The target is a HAD hydrolase-like protein from Bacillota.

Target sequence: MRKKYDILLFDLDGTLTDPEEGISNAVKYSLSYFGIEENDMKKLRGFIGPPLIDGYMDICGFSYENALIARDKYRDYYSEKGVLENNIYPGIKDLLEEMKLIGKRMFVATSKPVVYADIILKHFGLFNYFEGVCGAEMSEKQHRKSNVIKKAISIAGESDLKKYLMIGDRKHDLIGANEVGIDSLGVLFGYGTKEELVEYCPKYIAETVSDLERILKEV

Starting minibinder sequence: QEEAIEMELREAEEEISFLERKLQKLMAQLIEARRAARASGSADSKRIEAQIAQLKAQISKVEAEIEAKYPEVDALEEELMRLRKEQ

This is the structural model for those sequences.
């Protein structure tokens, strides 16, 4: 048996769960506060992955001050309803069970604040597969994917960086892995395009959850 | 001089870290209060809504404290970069 990676780091949004309904509804709610009715799903999907502040500034053209207000309104909806307007990707629970059975150590490394990530993982019965759930700070000021990856590495206590594999659906997952110096796997069933992911040179690409499981059994 | 700035930066970052943990705790309490509001009868709703409003005010205060701290962090980081270039 070839055993290269002992420790798997999973992104949450677009990798374990599909947050589109909850994030889209929360963004719509926040924009309605500003008198904006946003129905363009391409714009709304752009909020899946990056920090909320960056989304409001880059996608909607908000000032920093207005982005803070928008995030506050977003979180009113998200904390009340949006956090559970979510779906597990079919096959993820079986995949995590299989990884546990073959002895992989697993962590979540997410751009989502940990308070929400904990709720989502407990809701879907996934929480106990992970030794740690590493998420963003609520302010999003010091928020690079590499920061949550470093937290996971610190908790894992394994100094050999070659033992780690970061699994995510967006470029920031791969960029964060590259910044830390660990290998990465890009998934195509989330919100990133193949072009987006290939640019950052992932070690592996998985097209489906089934494909992801097959690859992880071999590594 | 560089060491003094590094110490001030670490102290500011530790204060921000403390505020971030406080903010996370307040948000968790807010989520719990909102769940309690959905579960409670009308007799408790005024008390729970008052609790929610108080938590939101505390969250806003902590967010403002964090925001106010970052100009200090930015200034210290800029000064540190300047000193390192001179060496």
């Amino acid at each position: 048996m070839r055993k290269k990676y002992d420790i798997l780091l999973f992104d949450l949004d677009g990798t374990l769960t599909d947050p589109e309904e909850g994030i889209s509804n929360a963004v719509k709610y926040s924009l309605s506060y500003f008198g904006i009715e946003e129905n363009d799903m391409k714009k709304l999907r752009g909020f899946i992955g990056p920090p909320l502040i960056d989304g409001y500034m880059d996608i909607c053209g908000f000032s920093y001050e207005n982005a803070l207000i928008a995030r506050d309104k977003y979180r009113d909806y998200y904390s009340e309803k949006g956090v559970l307007e979510n779906n597990i990707y079919p096959g993820i629970k079986d995949l995590l069970e299989e990884m546990k059975l073959i002895g992989k150590r697993m962590f979540v490394a997410t751009s989502k604040p940990v308070v929400y990530a904990d709720i989502i993982l407990k809701h879907f019965g996934l929480f106990n597969y992970f030794e740690g759930v590493c998420g963003a700070e609520m302010s999003e000021k010091q928020h690079r994917k590499s920061n949550v990856i470093k937290k996971a590495i610190s908790i894992a206590g394994e100094s050999d960086l070659k033992k780690y594999l970061m699994i995510g659906d967006r470029k920031h997952d791969l960029i964060g892995a590259n910044e830390v110096g660990i290998d990465s796997l890009g998934v195509l069933f989330g919100y990133g395009t193949k072009e987006e992911l290939v640019e950052y040179c992932p070690k592996y690409i998985a097209e489906t959850v089934s494909d992801l499981e097959r690859i992880l059994k071999e590594v | 001089q560089e060491e003094a700035i590094e110490m001030e930066l670490r102290e500011a970052e530790e204060e921000i870290s403390f505020l971030e943990r406080k903010l996370q705790k307040l948000m968790a309490q807010l989520i719990e209060a909102r769940r309690a509001a959905r579960a409670s009868g009308s007799a408790d709703s005024k008390r729970i809504e008052a609790q929610i409003a108080q938590l939101k005010a505390q969250i806003s205060k902590v967010e403002a404290e964090i925001e106010a701290k970052y100009p200090e962090v930015d200034a210290l980081e800029e000064e540190l970069m300047r000193l390192r270039k001179e060496q």

All structures and binding outcomes below are computed predictions, not measurements.

The first trial introduced Gln24Leu, Arg34Trp and Glu67Trp into the starting binder, the initial template. On helix 1, Gln24 had touched target Val114, and Arg34 had engaged target Asp76, Ser79 and Glu80. On helix 2, Glu67 had bonded to target Tyr64 and Lys141. With these mutations, the modelled complex seemed far more loosely bound. No reliable pose emerged to explain why, and they were dropped.

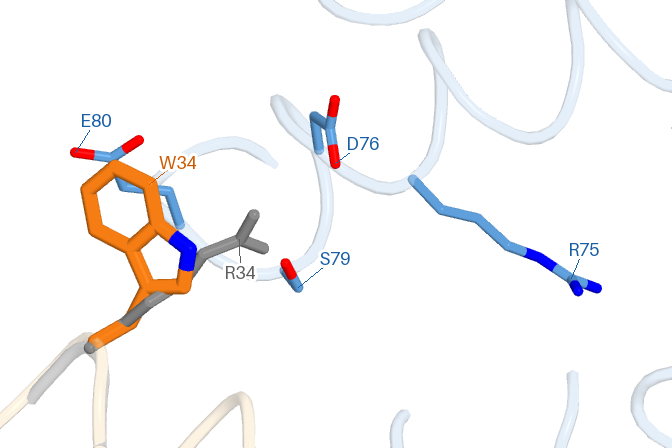
Arg34Trp, overlaid on the earlier pose, with the old side chain gray, the new one orange and target Arg75, Asp76, Ser79 and Glu80 blue. Each close-up shows one of several predicted models, with close polar atoms joined by dashes; the text counts only contacts that most of the models share.

Trial 2 paired Ile31Leu with Arg38His on helix 1. Ile31 had nestled among target Ser79, Val115, Tyr116 and Ile119, while Arg38 had hydrogen-bonded to the backbone of target Glu80. What the pair did was reduce predicted binding, so the template stayed. The pose was uncertain, though isoleucine's shape or arginine's reach may have mattered.

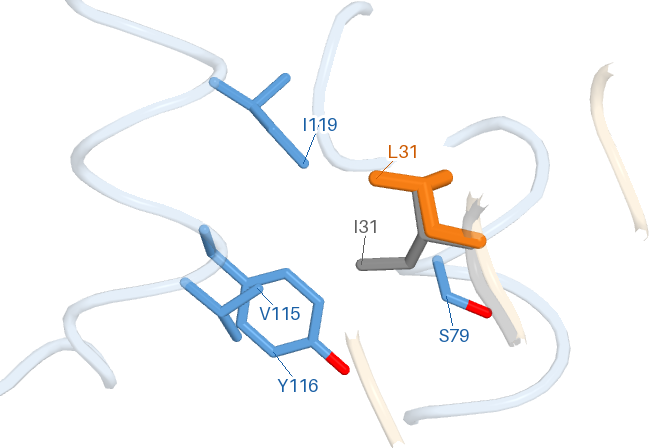
Ile31Leu, overlaid on the earlier pose, among target Ser79, Val115, Tyr116 and Ile119.

Trial 3, Arg34Val and Glu67Asp, shortened the salt-bridge partners of target Asp76 and Lys141. The prediction, in summary, was a roughly neutral change, which was not kept. Val34 touched only target Glu80, Asp67 retained its bridge, and binder Glu63 gained one to target Arg75. Arg34's polar bonds were apparently replaceable.

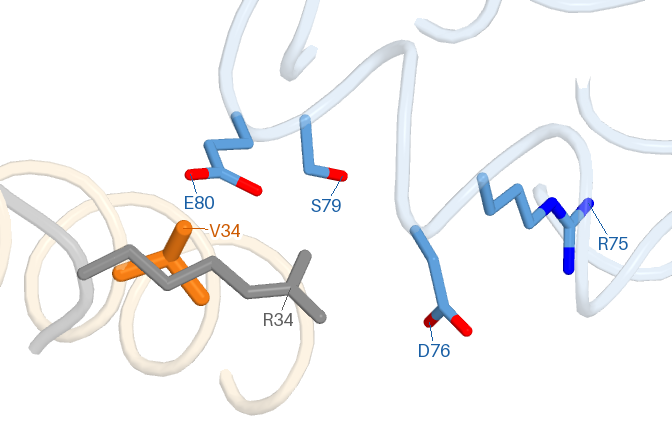
Arg34Val beside target Asp76, Ser79 and Glu80.

Trial 4 combined Arg34Ile, at that same site, with Arg35Phe, where the arginine had only grazed target Ile119. With both, the complex was predicted to be more tightly bound, and this became the template. Ile34 lay against target Ser79 and Glu80, and Phe35 reached target Leu84. That added hydrophobic contact plausibly helped, though neither mutation was tested alone.

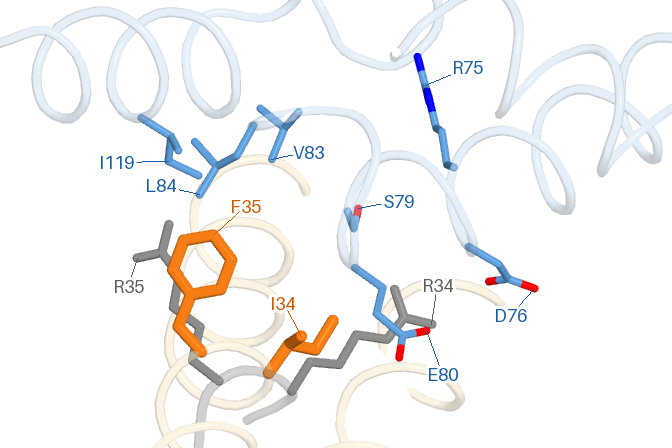
Arg34Ile and Arg35Phe near target Ser79, Glu80, Leu84 and Ile119.

Trial 5 made Glu20Asp and Met27Phe on helix 1 and Glu63Asp on helix 2. Glu20 had hydrogen-bonded to the target loop at Met138 and Ser139, Met27 had touched target Val115, Tyr116 and Met138, and Glu63 had sat near the like-charged target Asp72. What these did, basically, was boost predicted binding, and all were carried forward. Asp20 kept the bonds to the loop backbone, Phe27 met target Arg75, Val115 and Met138, and Asp63 formed salt bridges with target Arg71 and Arg75. Binder Gln24 also gained hydrogen bonds to the backbone of target Val114 and Val115. The shorter acids may have let the helices settle into better register.

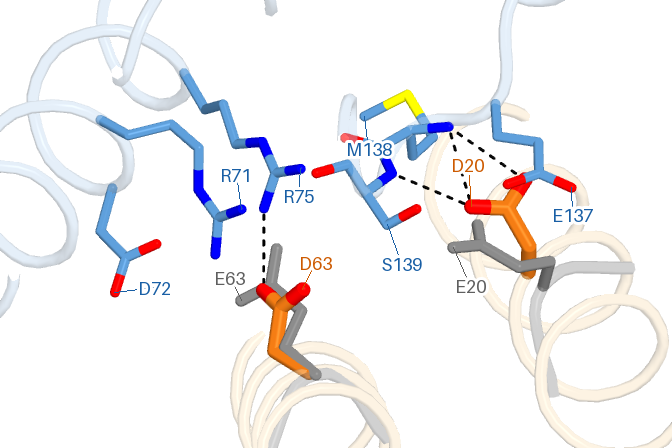
Glu20Asp and Glu63Asp with target Arg71, Arg75, Met138 and Ser139.

Trial 6, Phe27Leu and Asp63Phe, changed the ring and the acid that both engaged target Arg75. The computed result was a setback, leaving the template unchanged. Leu27 touched target Val115, Tyr116 and Met138, while Phe63 made only glancing contacts. Losing the salt bridges was a likely cost, since phenylalanine offers no countercharge.

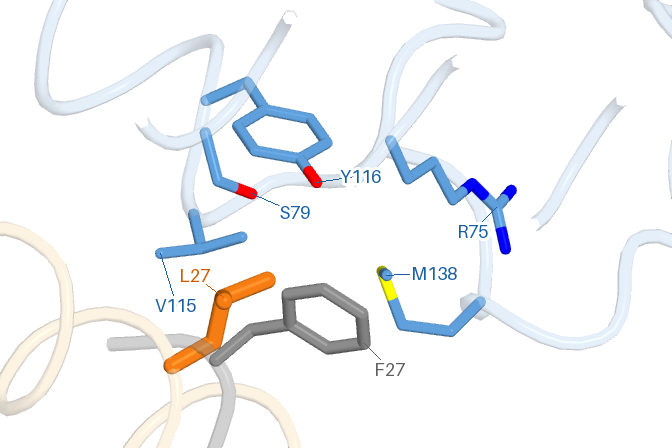
Phe27Leu among target Arg75, Val115, Tyr116 and Met138.

Trial 7 applied Asp20Tyr and Asp63Gln to the acids holding the target's Met138 loop and its Arg71 and Arg75. With these, the modelled complex seemed much more loosely bound, and both were discarded. The binder could not be placed reliably, so crowding at the loop and lost charge pairing remained guesses.

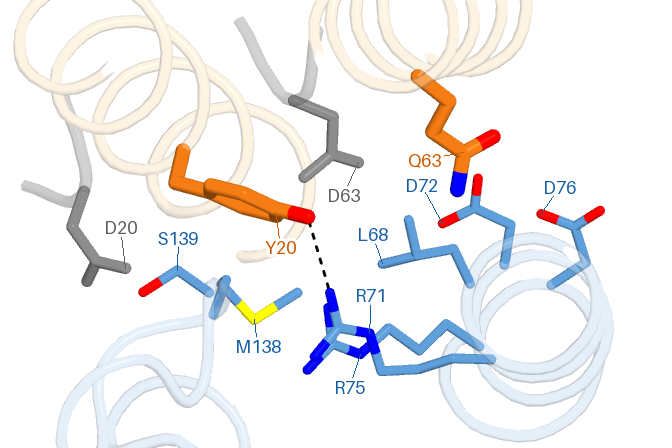
Asp20Tyr and Asp63Gln with target Arg71, Arg75, Met138 and Ser139.

Trial 8 tried Asp20Gln, Arg38Gln and Glu77Asn. Asp20 had bonded to the same loop, Arg38 to target Glu80, and Glu77, on helix 2, had brushed target Gln142. Their effect was to reduce predicted binding sharply, so none was kept. There was no dependable pose, but disturbing hydrogen bonds at both ends of helix 1's contact face could have been responsible.

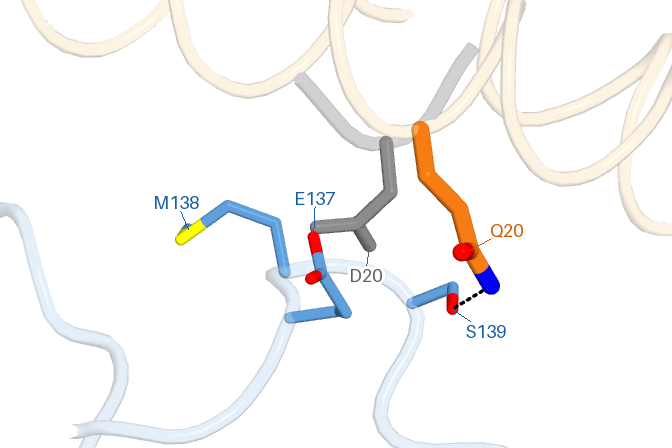
Asp20Gln beside target Glu137, Met138 and Ser139.

Trial 9 placed Lys56Glu and Glu67Leu on helix 2. Lys56 had scarcely reached target Asp76, whereas Glu67 had hydrogen-bonded to target Tyr64 and leaned on target Leu68. In summary, the pair was a large predicted setback and was rejected. Glu56 found no lasting partner, Leu67 only skimmed Leu68, and binder Asp63 lost its bridge to target Arg71. An acid near Asp76, together with the missing hydrogen bond, may have unsettled this helix.

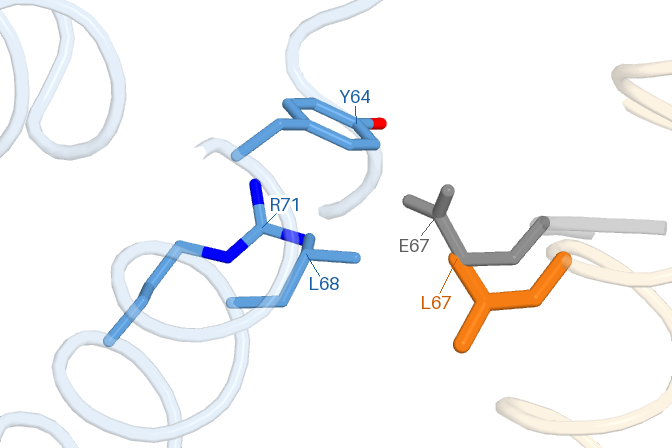
Glu67Leu near target Tyr64, Leu68 and Arg71.

Trial 10 tested Ile34Gln and Asp74Glu. Ile34 had rested on target Glu80, and Asp74, on helix 2, had lightly touched target Lys141. With these, the modelled complex seemed about as tightly bound, and the template stood. Gln34 still rested on Glu80, while Glu74 held no steady contact, suggesting that position 34 did not need to be hydrophobic.

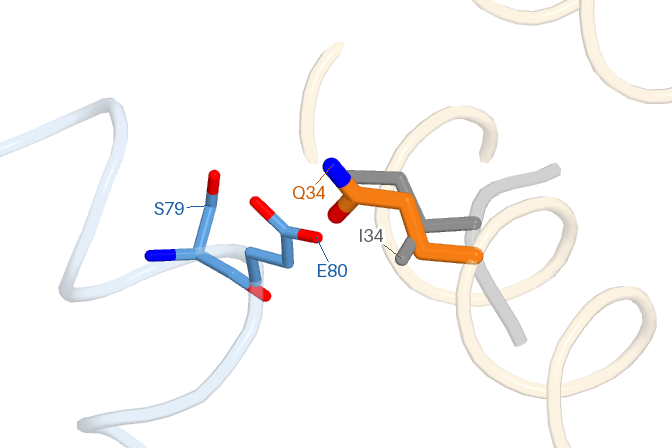
Ile34Gln beside target Ser79 and Glu80.

Trial 11 combined Asp20Glu, Phe35Met and Glu67Leu, at residues that had contacted the target's Met138 loop, Leu84 and Tyr64, respectively. What they did was weaken predicted binding, and they were set aside. Glu20 still bonded to the loop, but Met35 lost Leu84, Leu67 could not hydrogen-bond to Tyr64, and binder Gln24 lost its bonds to the target backbone. Any of these losses might have contributed.

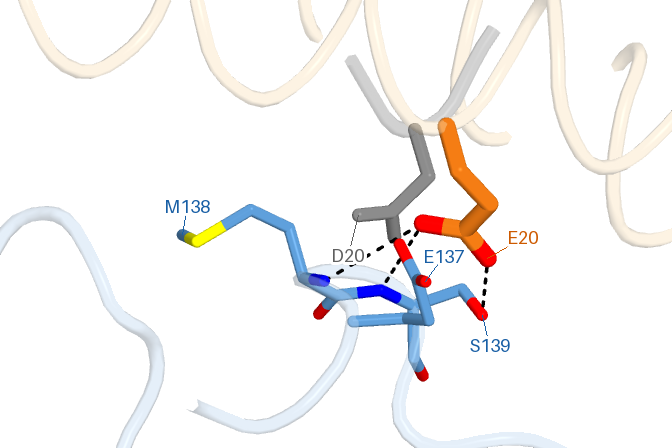
Asp20Glu beside target Glu137, Met138 and Ser139.

Trial 12 made Ile34His and Tyr70Trp. Ile34 had touched target Glu80, while Tyr70, on helix 2, had hydrogen-bonded to target Ser139 and lain against target Lys141. The predicted verdict was an improvement, giving a new template. His34 kept the Glu80 contact and Trp70 the Lys141 contact. Elsewhere, binder Ser17 and Asp20 gained hydrogen bonds to target Glu137 and Ser139, respectively, and binder Leu30 met target Ser79, although some other packing was lost. Replacing the tyrosine perhaps freed Ser139 for Asp20, but the two mutations' effects could not be separated.

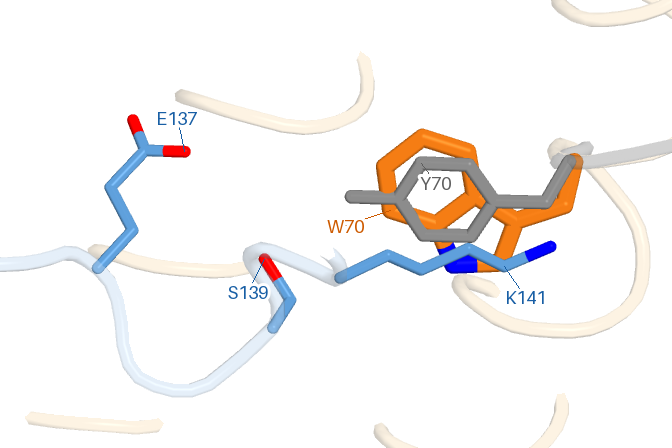
Tyr70Trp near target Glu137, Ser139 and Lys141.

Trial 13 introduced Asp20Val and Phe27Ile. Asp20 had bonded to target Met138 and Ser139, and Phe27 had spanned target Arg75, Ser79 and Met138. With these, the complex was predicted to be far more loosely bound, and neither was retained. Val20 touched the loop without hydrogen bonds, Ile27 shifted to target Val115 and Tyr116, and binder Leu23 lost target Met138. Nonpolar contact probably could not substitute for the polar hold on this loop.

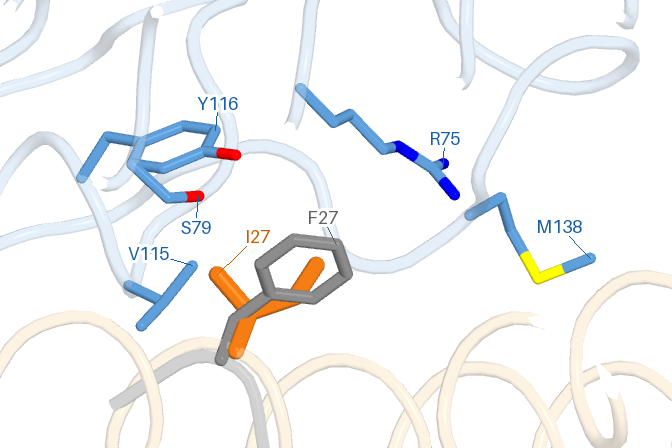
Phe27Ile among target Arg75, Ser79, Val115, Tyr116 and Met138.

Trial 14, Asp20Arg and Arg38Leu, changed side chains that had bonded to the target backbone at Met138, Ser139 and Glu80. What this did was cut predicted binding steeply, so the template remained. No trustworthy pose was found. Arginine might have been attracted to target Glu137, but it is much longer than aspartate and cannot accept hydrogen bonds, while leucine's side chain forms none.

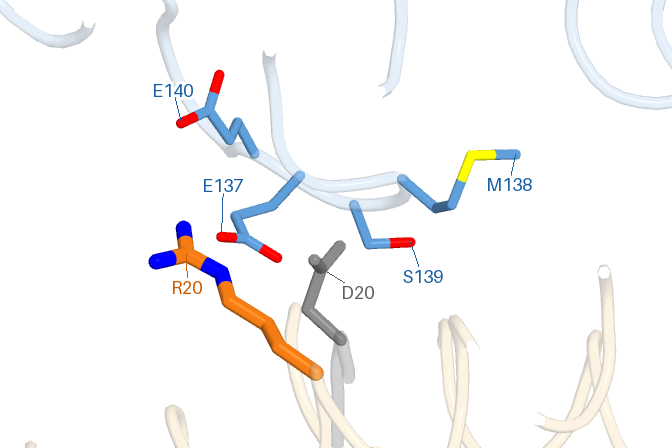
Asp20Arg near target Glu137, Met138, Ser139 and Glu140.

Trial 15 brought together Phe27Trp, His34Thr and Lys56Met. Phe27 had sat among target Arg75, Ser79 and Met138, His34 on target Glu80, and Lys56 at the edge of target Asp76. The computed result was a major setback, and the set was dropped. Tryptophan may have been too large, but without a credible pose the cause stayed unclear.

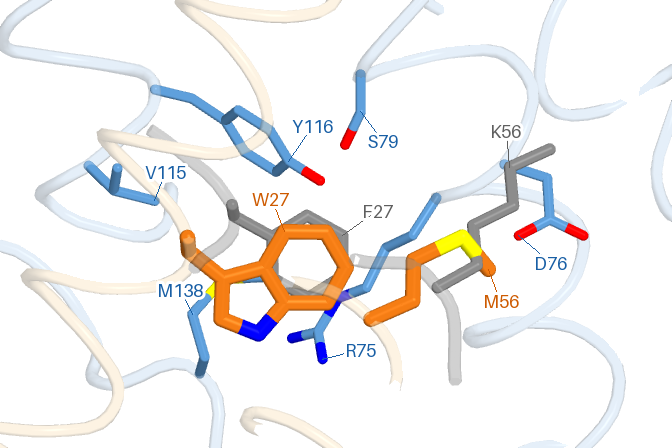
Phe27Trp and Lys56Met with target Arg75, Asp76, Ser79 and Met138.

Trial 16 made Asp20Leu, Gln24Phe and Phe27Pro. All three original residues had contacted target Met138, and Gln24 had also bonded to the backbone of target Val114 and Val115. With these, the modelled complex seemed far more loosely bound, and they were discarded. The pose was unresolved, but the new side chains cannot supply those hydrogen bonds, and proline probably distorted helix 1.

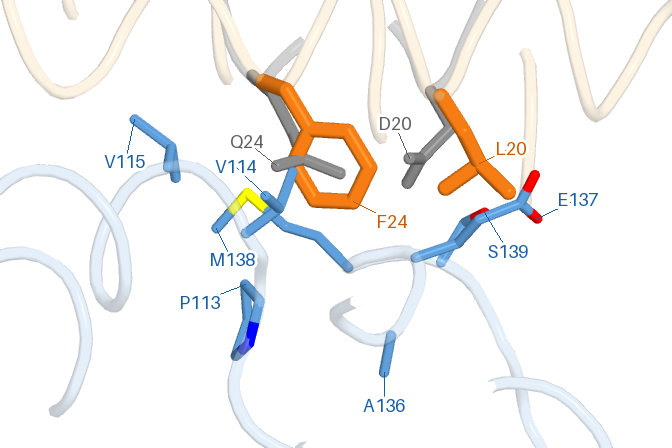
Gln24Phe and Asp20Leu, overlaid on the earlier pose, near target Val114, Val115, Met138 and Ser139.

Trial 17 tested Leu23Glu and Glu67Arg. Leu23, on helix 1, had touched target Met138, and Glu67 had engaged target Tyr64 and Leu68. What they did, basically, was leave predicted binding about as it was, so the template was kept. Glu23 still touched Met138, and Arg67 touched Leu68, close to the like-charged target Arg71. A new salt bridge from binder Lys56 to target Asp76 may have offset lost hydrogen bonds to target Glu137 and Ser139.

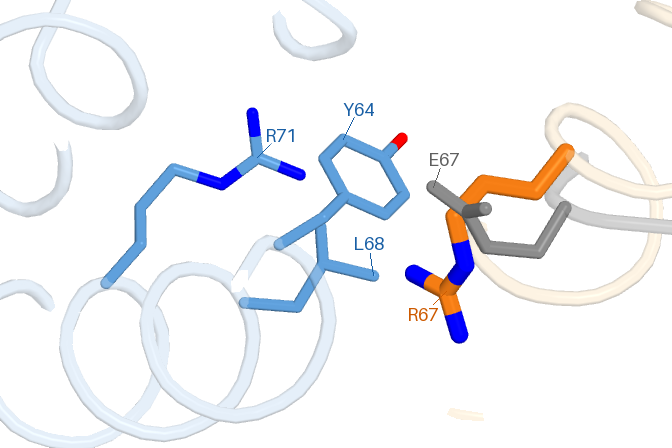
Glu67Arg near target Tyr64, Leu68 and Arg71.

The best design was the template from trial 12, predicted to bind far better than the start. It carried Glu20Asp, Met27Phe, Arg34His, Arg35Phe, Glu63Asp and Tyr70Trp.

Final sequence: QEEAIEMELREAEEEISFLDRKLQKLFAQLIEAHFAARASGSADSKRIEAQIAQLKAQISKVDAEIEAKWPEVDALEEELMRLRKEQ

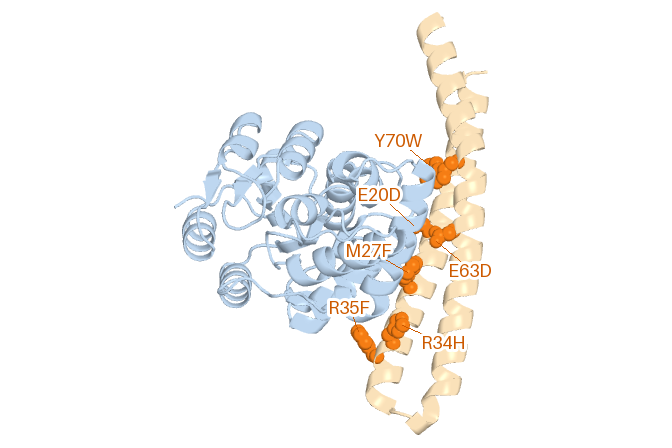
The whole final complex, with the target pale blue, the binder pale orange and side chains that differ from the start as orange spheres.

Because mutations always came in groups, each position's preference is an inference. On binder helix 1, the predictions favored a short acid at 20 to hydrogen-bond with the target's Met138 and Ser139, and glutamine at 24 for the target backbone at Val114 and Val115. They favored hydrophobic packing from phenylalanine at 27 against target Arg75 and Met138, isoleucine at 31 against target Tyr116 and Ile119, and phenylalanine at 35 against target Leu84. Arginine at 38 reached the backbone of target Glu80, while position 34 accepted several kinds of side chain.

On helix 2, the predictions favored aspartate at 63 facing target Arg71 and Arg75, a charged residue of either sign at 67, and tryptophan at 70 against target Lys141. They disfavored designs that gave up the acid at 20 or 63, replaced Arg38, made 67 hydrophobic, or exchanged Phe27 for a branched aliphatic residue, tryptophan or proline.